# Designing a minibinder for a Sulfolobaceae TFIIIC B-block binding subunit domain protein

The target is the B-block binding subunit of TFIIIC domain-containing protein from Sulfolobaceae, or possibly one domain of it.

Target sequence: MDETIEEFLSTPLKLLLIIAKYGDNGIAQYDLIYNTRMSSGTVLKHTKLLADKGLIQIIETKTEVGSKKKIFKITEKGKRVVEEINKLLNDINVVEVT

Starting binder sequence: PLNFTDDELMDAAAEYFEANGLDKDLMYQVNYAMLRFLDQYENPDPTQDELISALVEGVSPKIDMSKDELRALFTFIFDRVN

In silico complex, binder last:
């Protein structure tokens, strides 16, 4: 997918596509922040929105030393939405020749 | 018995970087290295000094900061979250 075509997507949909790449294993919050260079507040806002709509699952887990972290996993609903987004982006990217 | 969140650590780091006029991209790199190290750290009950020393040694190869600078940063962070 051409990187410039993703500019048509709002921030929460860009995050959804990124989270989807990690499938059933999901992505840790610190990885998501680092890969996107978004502030922690922006990631918090949009991941809460995505979870509220049932597109991702937020899992809280604890490391051996006791640090609490978040993992984001795509849901089955989220996967279906990603398929529709990819169809839309492909249609936008098609050039019509007369 | 340590009980902190990744969010608390990142908030403390942001405060330190802003107060000392440090580069924001370096902050993202440090946060990534620190949180990844903590995720892999297997000692369930370190003293704060043990944890800070382990972080300095684990993070310094990955970050353009001296060990002294990293120790100051991690001391600030963990003083704030305790």

Every structure and effect on binding here is computed, not measured.

## 1. Asp6Ala + Tyr32Ile

Problem: The binder's Asp6 hydrogen-bonds to target Ser67, pairs backbones with Lys68 and rests against Lys69. Its Tyr32 lies against target Tyr30, Asp31 and Tyr34, hydrogen-bonding to Asp31. Would an Asp6Ala + Tyr32Ile mutant outdo the template, our best design so far?

Solution: Probably not; it is predicted to fall short, so the starting design remains the template. The mutant cannot be placed reliably on the target. Neither new side chain can hydrogen-bond, which may matter at either position or both.

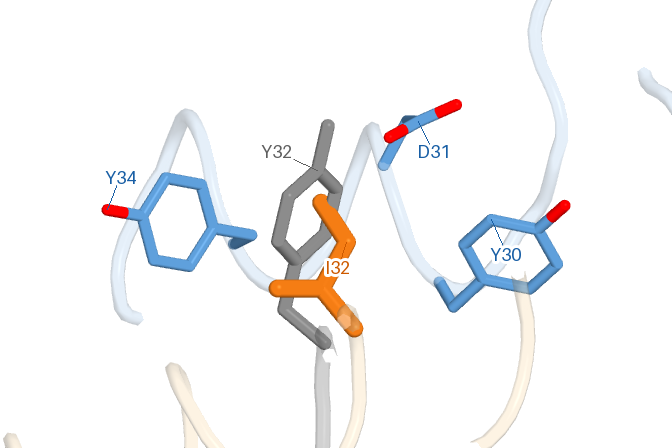
Tyr32Ile near target Tyr30, Asp31 and Tyr34, with the old side chain gray, the new one orange and target residues blue. Only one of the repeated predictions is pictured each time, with dashes for its possible hydrogen bonds; some don't hold up in repeat predictions, and the text doesn't count them.

## 2. Tyr32Gln + Leu35Met

Problem: Tyr32 and Leu35, on the binder's second helix, both touch target Tyr30, and Tyr32 also engages Asp31 and Tyr34. What is the call on Tyr32Gln + Leu35Met: keep, cut or indifferent?

Solution: Indifferent; predicted binding is about flat, and the template stays. Gln32 retains the hydrogen bond to target Asp31 and contact with Tyr34, while Met35 still meets Tyr30. Binder Arg36 gains contact with target Tyr30 and a salt bridge to Asp31, and binder Asp11 bonds to target Ser40. These gains may offset the loss of the ring.

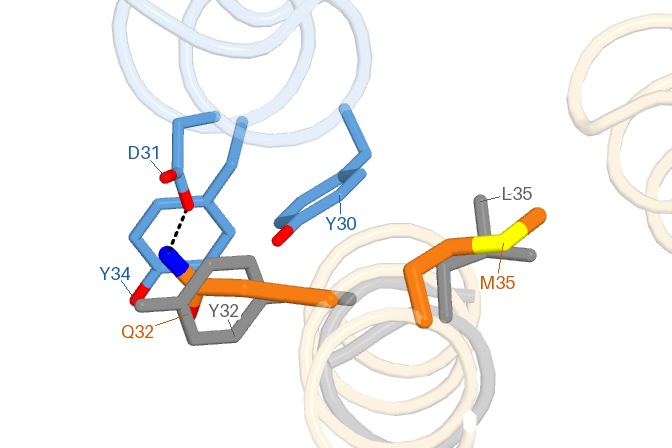
Tyr32Gln + Leu35Met beside target Tyr30, Asp31 and Tyr34.

## 3. Met10Ile + Tyr41Asn

Problem: Met10, on the binder's first helix, leans on target Ile33, and its loop residue Tyr41 covers target Val65. Should we expect Met10Ile + Tyr41Asn to boost binding?

Solution: No, a decline is predicted, and both are dropped. Ile10 only grazes target Gln29, Ile33 and Ser40, perhaps lacking methionine's reach. Asn41 still touches target Val65, now joined by binder Leu38, but binder Asp6 loses its hydrogen bond to target Ser67.

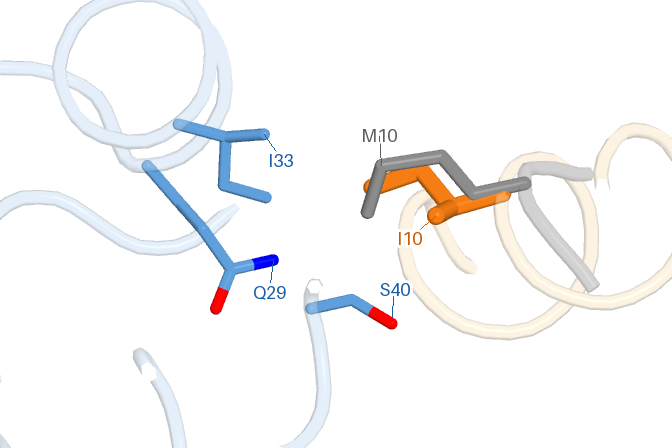
Met10Ile with target Gln29, Ile33 and Ser40.

## 4. Tyr32His + Pro44Lys

Problem: Binder Tyr32 sits against target Tyr30, Asp31 and Tyr34, while the binder's loop residue Pro44 just brushes target Glu64 and Val65. If built, would Tyr32His + Pro44Lys beat the template?

Solution: Most likely, yes; predicted binding improves, and this becomes the template. His32 contacts both target tyrosines and hydrogen-bonds to Asp31, so a compact polar ring seems to suit the site. Lys44 reaches target Glu64, and binder Arg36 settles against target Tyr30. Either replacement could be responsible.

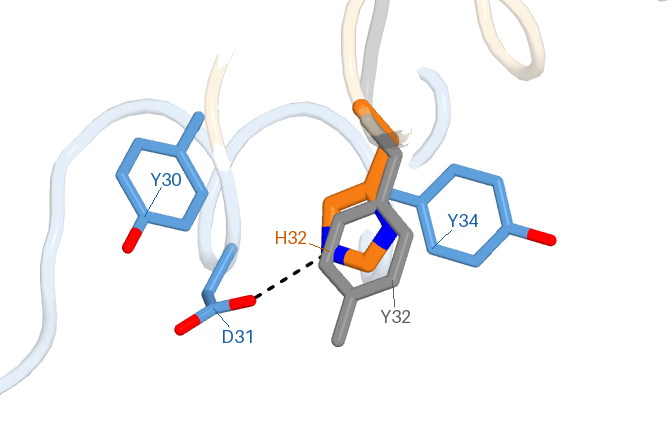
Tyr32His among target Tyr30, Asp31 and Tyr34.

## 5. Gln29Phe + Asp39Leu

Problem: On the binder's second helix, Gln29 skims target Tyr34, while Asp39 hydrogen-bonds to target Tyr30 and forms a salt bridge with Lys69. Is Gln29Phe + Asp39Leu one to keep, cut or shrug at?

Solution: Cut; predicted binding worsens sharply. Phe29 does rest on target Tyr34, but Leu39 merely touches Lys69, with both polar links gone. Binder Asp6 and the backbone of Leu35 pick up bonds to target Lys69, apparently poor substitutes for an acid joining it to Tyr30.

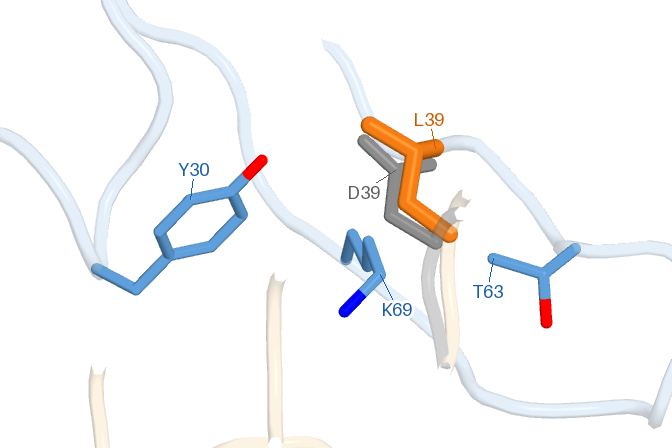
Asp39Leu near target Tyr30, Thr63 and Lys69.

## 6. Asp7Ser + Arg36Leu

Problem: Binder Asp7, in the first helix, hydrogen-bonds to target Gln29 and pairs with the charge of Lys70. Binder Arg36 lies against target Tyr30. Is Asp7Ser + Arg36Leu likely to strengthen binding?

Solution: No, expect a decline; the template stands. Ser7 keeps the bond to target Gln29, Leu36 still contacts Tyr30, and binder Asp11 gains a bond to target Ser40. The lost salt bridge to Lys70 is a plausible cost, though removing the charge at binder position 36 may also count.

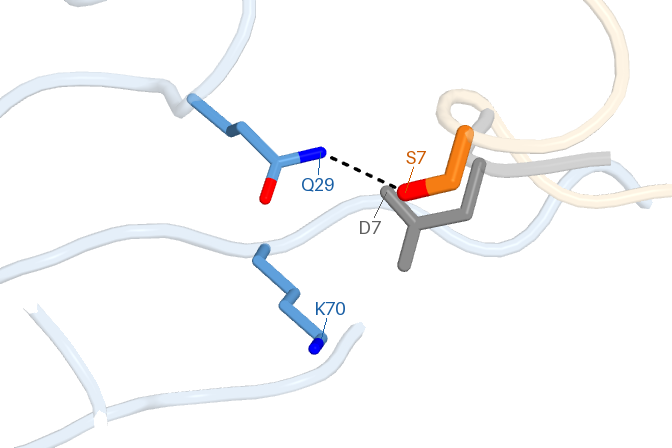
Asp7Ser beside target Gln29 and Lys70.

## 7. Thr5Ser + Arg36Lys

Problem: Thr5, just before the binder's first helix, touches target Lys68, and binder Arg36 rests on target Tyr30. Would a Thr5Ser + Arg36Lys mutant bind better than the template?

Solution: Most likely, yes; the prediction improves, and both replacements enter the template. Ser5 and Lys36 keep the same partners, and each preserves its predecessor's chemistry in a smaller side chain. The contacts do not explain the gain.

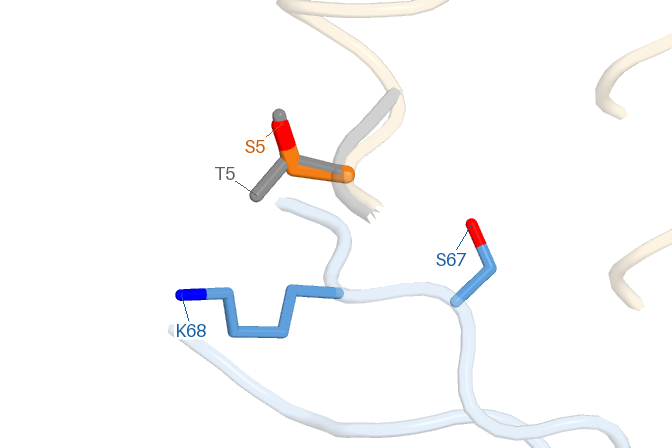
Thr5Ser next to target Ser67 and Lys68.

## 8. Ser5Arg + Glu42Lys

Problem: Binder Ser5 contacts target Lys68, and the binder's loop residue Glu42 lies at the fringe of target Glu64. Keep, cut or indifferent on Ser5Arg + Glu42Lys?

Solution: Cut; modelled binding worsens. Arg5 still touches target Lys68 but brings a positive charge close to Lys70, which probably repels it. Lys42 stays too peripheral to form a salt bridge with target Glu64.

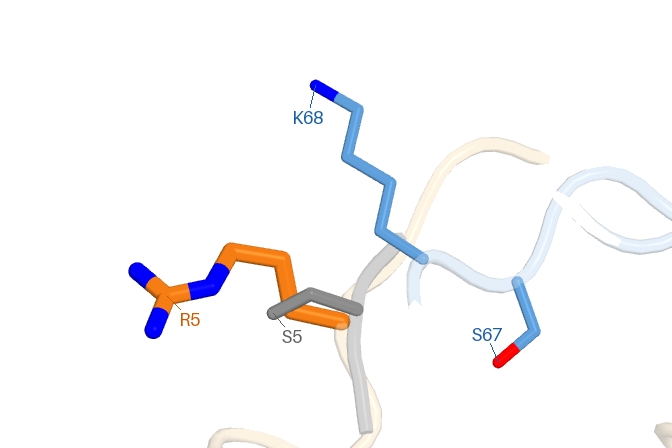
Ser5Arg with target Ser67 and Lys68.

## 9. Asn43Leu + Leu51Tyr

Problem: The binder's loop residue Asn43 brushes target Glu64 and Val65, and Leu51, on its third helix, presses against Val65. Should Asn43Leu + Leu51Tyr give binding a lift?

Solution: No, a decline is expected, and neither is kept. Both new residues lack a stable target contact. Binder Leu2 now meets target Val65, while binder Lys44 loses its contact and salt bridge with target Glu64. Tyrosine may fit poorly where leucine sat.

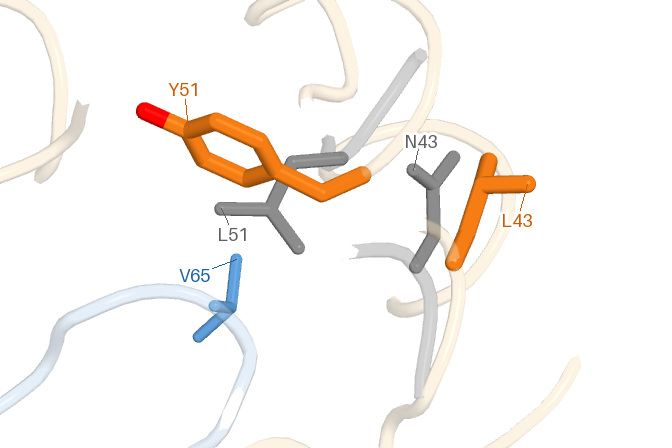
Asn43Leu + Leu51Tyr around target Val65.

## 10. His32Leu + Asp39Glu

Problem: Binder His32 touches target Tyr30 and Tyr34 and hydrogen-bonds to Asp31. Binder Asp39 bonds to target Tyr30 and Lys69 and also touches Thr63. Would His32Leu + Asp39Glu come out ahead?

Solution: Probably not; it is predicted to fall far short and is discarded. Leu32 keeps both tyrosine contacts but cannot bond to target Asp31, which binder Lys36 now pairs with. Glu39 retains its hydrogen bond and salt bridge yet loses the close packing. Binder Met10 and Tyr28 also leave target Ser40 and Met38, respectively. The missing bond at 32, the longer acid at 39, or both may unsettle the fit.

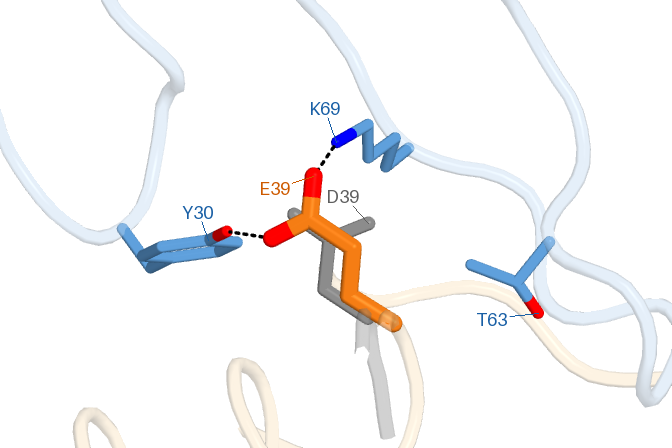
Asp39Glu near target Tyr30, Thr63 and Lys69.

## 11. Asp39Tyr + Pro46Gln

Problem: Binder Asp39 nestles among target Tyr30, Thr63 and Lys69, and the binder's loop residue Pro46 rests on target Val65. What is the verdict on Asp39Tyr + Pro46Gln: keep, cut or indifferent?

Solution: Cut; predicted binding drops steeply, and no trustworthy bound arrangement emerges. A large, uncharged ring probably suits the aspartate's site badly, and giving up proline may also loosen the binder's loop.

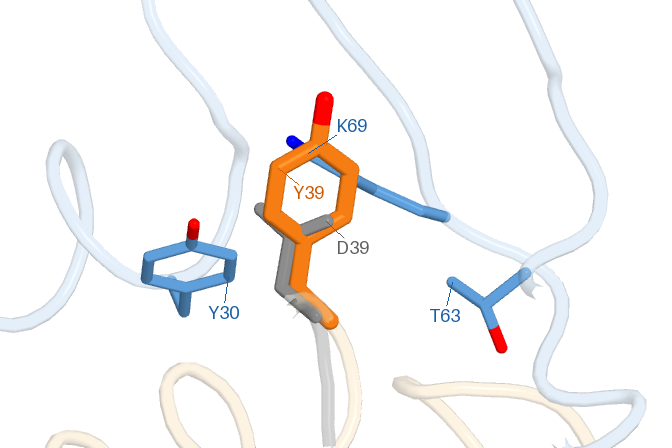
Asp39Tyr beside target Tyr30, Thr63 and Lys69.

## 12. Asp6Met + Asp39Ser

Problem: Binder Asp6 hydrogen-bonds to target Ser67 and the backbone of Lys68, while binder Asp39 links target Tyr30 and Lys69. Can we expect a boost from Asp6Met + Asp39Ser?

Solution: No, the prediction is a decline, so the template holds. Met6 keeps the backbone bond and touches target Tyr30, Ser67 and Lys69, but no longer bonds to Ser67. Ser39 hydrogen-bonds to Tyr30 and Lys69 without a salt bridge. Removing two acids beside a lysine-rich target strand probably costs electrostatic attraction.

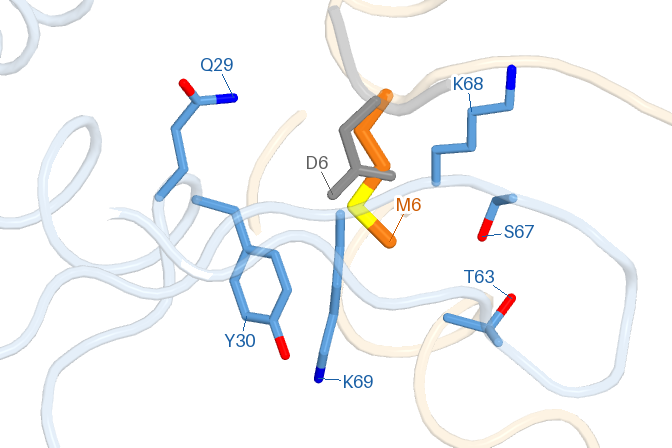
Asp6Met with target Gln29, Tyr30, Thr63, Ser67, Lys68 and Lys69.

## 13. Lys36Tyr + Asp39Phe

Problem: One helical turn apart, binder Lys36 and Asp39 both contact target Tyr30, and Asp39 also pairs with Lys69. If made, would Lys36Tyr + Asp39Phe surpass the template?

Solution: Probably not; computed binding is far weaker, and both are rejected. Tyr36 maintains contact with target Tyr30, but Phe39 only leans on Lys69. Binder Asp6 and the Leu35 backbone bond to that lysine instead, just as with Asp39Leu. The repeat suggests that a hydrophobic residue at 39 is the main liability.

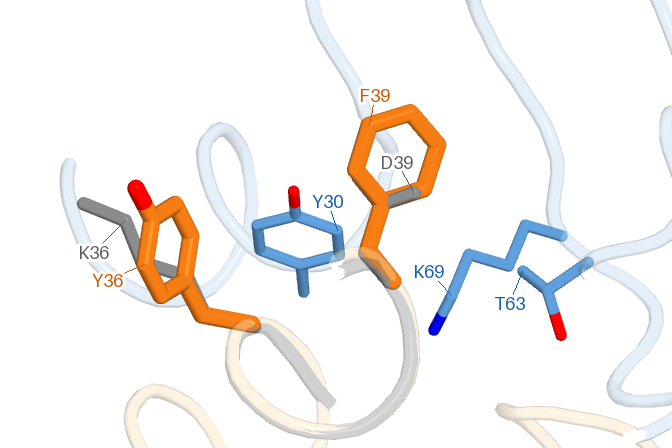
Lys36Tyr + Asp39Phe near target Tyr30, Thr63 and Lys69.

## 14. Leu38Lys + Leu51Met

Problem: Leu38, on the binder's second helix, skirts target Thr63 and Val65, while binder Leu51 sits against Val65. Do we keep Leu38Lys + Leu51Met, cut it, or call it even?

Solution: Cut; predicted binding weakens. Lys38 touches target Val65 and hydrogen-bonds to Ser67, but binder Asp6 loses its own bond to that serine, and Met51 scarcely reaches Val65. The new bond may simply displace an old one while hydrophobic contact thins.

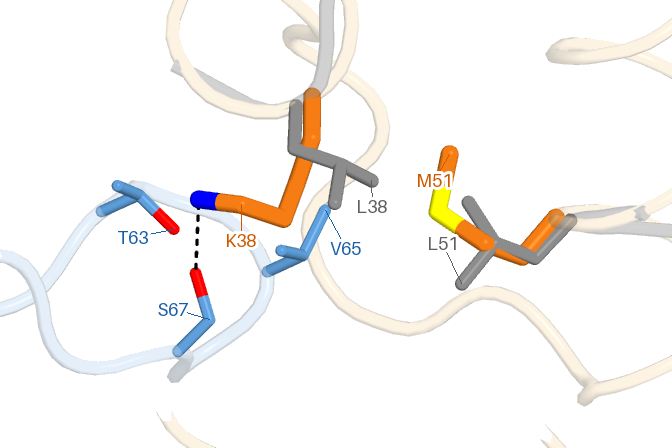
Leu38Lys + Leu51Met with target Thr63, Val65 and Ser67.

## 15. Pro46Lys + Leu51Val

Problem: Binder Pro46 and Leu51 both make nonpolar contact with target Val65. Should we expect tighter binding from Pro46Lys + Leu51Val?

Solution: No, expect a decline; neither carries forward. Lys46 finds no lasting partner, and the shorter Val51 only grazes target Val65. Binder Leu38 and the Leu2 backbone engage that valine instead, and binder Lys44 loses its salt bridge to target Glu64. The original pair probably cups Val65 better.

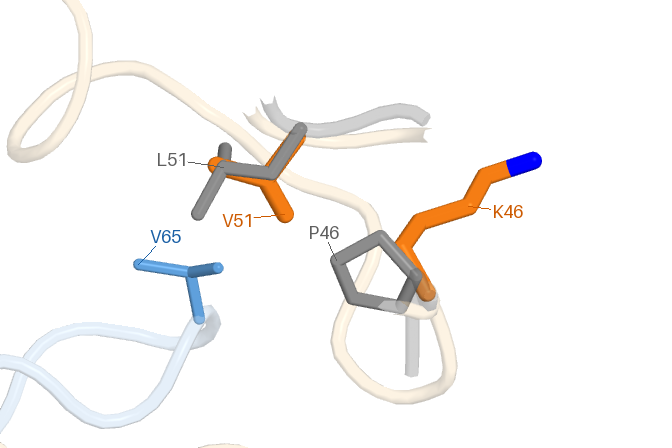
Pro46Lys + Leu51Val around target Val65.

## 16. Asp6Leu + Asp7Glu

Problem: Binder Asp6 engages target Ser67, Lys68 and Lys69, while its neighbor Asp7 bonds to target Gln29 and Lys70. Would Asp6Leu + Asp7Glu bind more strongly than the template?

Solution: Probably not; it is predicted to trail by a wide margin and is dropped. Glu7 preserves both polar links, and binder Asp11 adds a bond to target Ser40. Leu6, like Met6 earlier, keeps the backbone pairing and touches target Tyr30 but forfeits the Ser67 hydrogen bond. That makes position 6 the likelier cause, though the longer Glu7 may contribute.

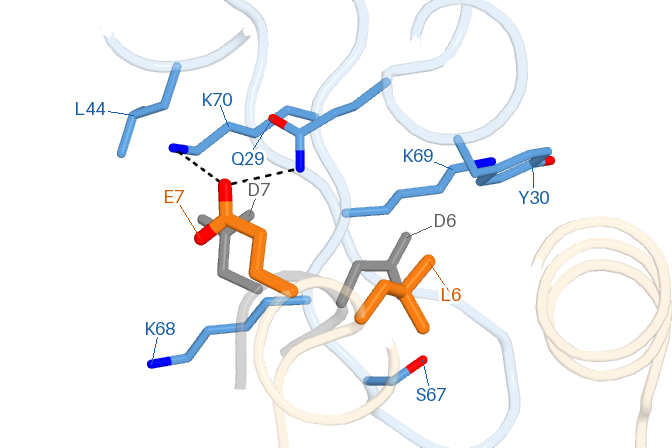
Asp6Leu + Asp7Glu near target Gln29, Tyr30, Ser67, Lys68, Lys69 and Lys70.

## 17. Leu2Ile + Asp39Asn

Problem: Leu2, near the binder's N-terminus, lightly touches target Val65 and Gly66. Binder Asp39 hydrogen-bonds to target Tyr30 and forms a salt bridge with Lys69. Is Leu2Ile + Asp39Asn a keep, a cut or a draw?

Solution: Cut; computed binding worsens. Ile2 remains marginal, and Asn39 keeps the bond to target Tyr30 but loses the Lys69 salt bridge and the Thr63 contact. Binder Lys44 also loses its salt bridge to target Glu64. Since asparagine is nearly aspartate's shape, the charge at 39 probably matters.

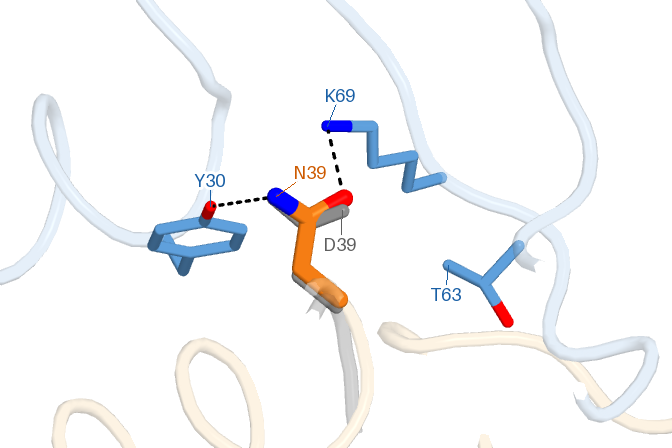
Asp39Asn beside target Tyr30, Thr63 and Lys69.

## 18. Asp25Glu + Lys44Pro

Problem: Binder Asp25, in the second helix, forms a salt bridge with target Arg37, and binder Lys44 forms one with target Glu64. Should we expect Asp25Glu + Lys44Pro to improve binding?

Solution: Yes, a boost is predicted, and this mutant becomes the template. Glu25 keeps the salt bridge to target Arg37, while the restored Pro44 only brushes Glu64 and Val65, so the Lys44 salt bridge appears dispensable. Glutamate's reach or proline's stiffness might help, but the contacts do not settle it.

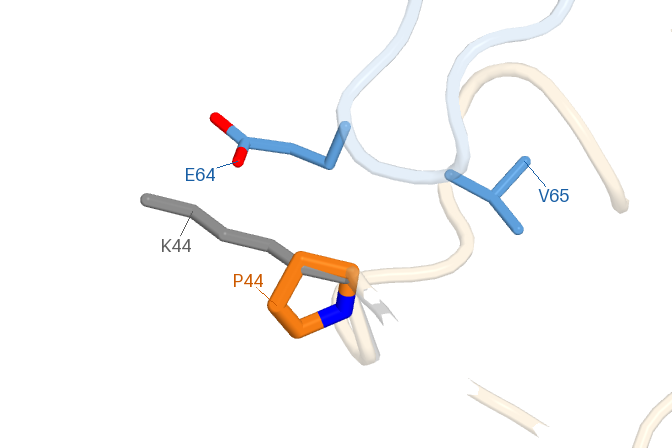
Lys44Pro next to target Glu64 and Val65.

## What this target wants from a binder

The best design carries Thr5Ser + Asp25Glu + Tyr32His + Arg36Lys and is predicted to bind far better than the starting one, with a confidently modelled interface.

Final binder sequence: PLNFSDDELMDAAAEYFEANGLDKELMYQVNHAMLKFLDQYENPDPTQDELISALVEGVSPKIDMSKDELRALFTFIFDRVN

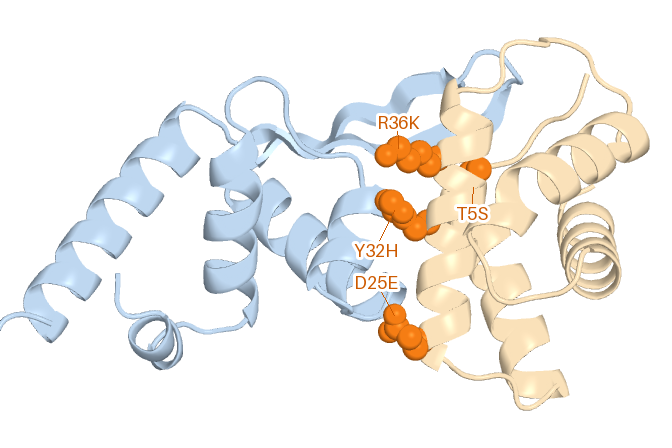
The final complex, with the target pale blue, the binder pale orange and side chains that differ from the start as orange spheres.

With replacements made in pairs, each position's role is an inference. The predictions favor short acids facing the target's Ser67–Lys70 strand: binder Asp6 for Ser67, Asp7 for Gln29 and Lys70, and especially Asp39 for Tyr30 and Lys69. Binder Phe4 and Asp6 also pair backbones with target Lys68, beside a small Ser5.

Along the binder's second helix, they favor Glu25 opposite target Arg37 and a hydrogen-bonding residue at 32, such as histidine, for target Asp31. Binder Leu35 and Lys36 rest against target Tyr30. Binder Met10 and Tyr28 cover target Ile33, while binder Tyr41 and Pro46 cover target Val65.

The predictions argue against hydrophobic residues at binder positions 6, 32 and 39, arginine at 5, and replacing Pro46 or Leu51. Added contacts seem worth little when they come at the expense of the aspartates' bonds.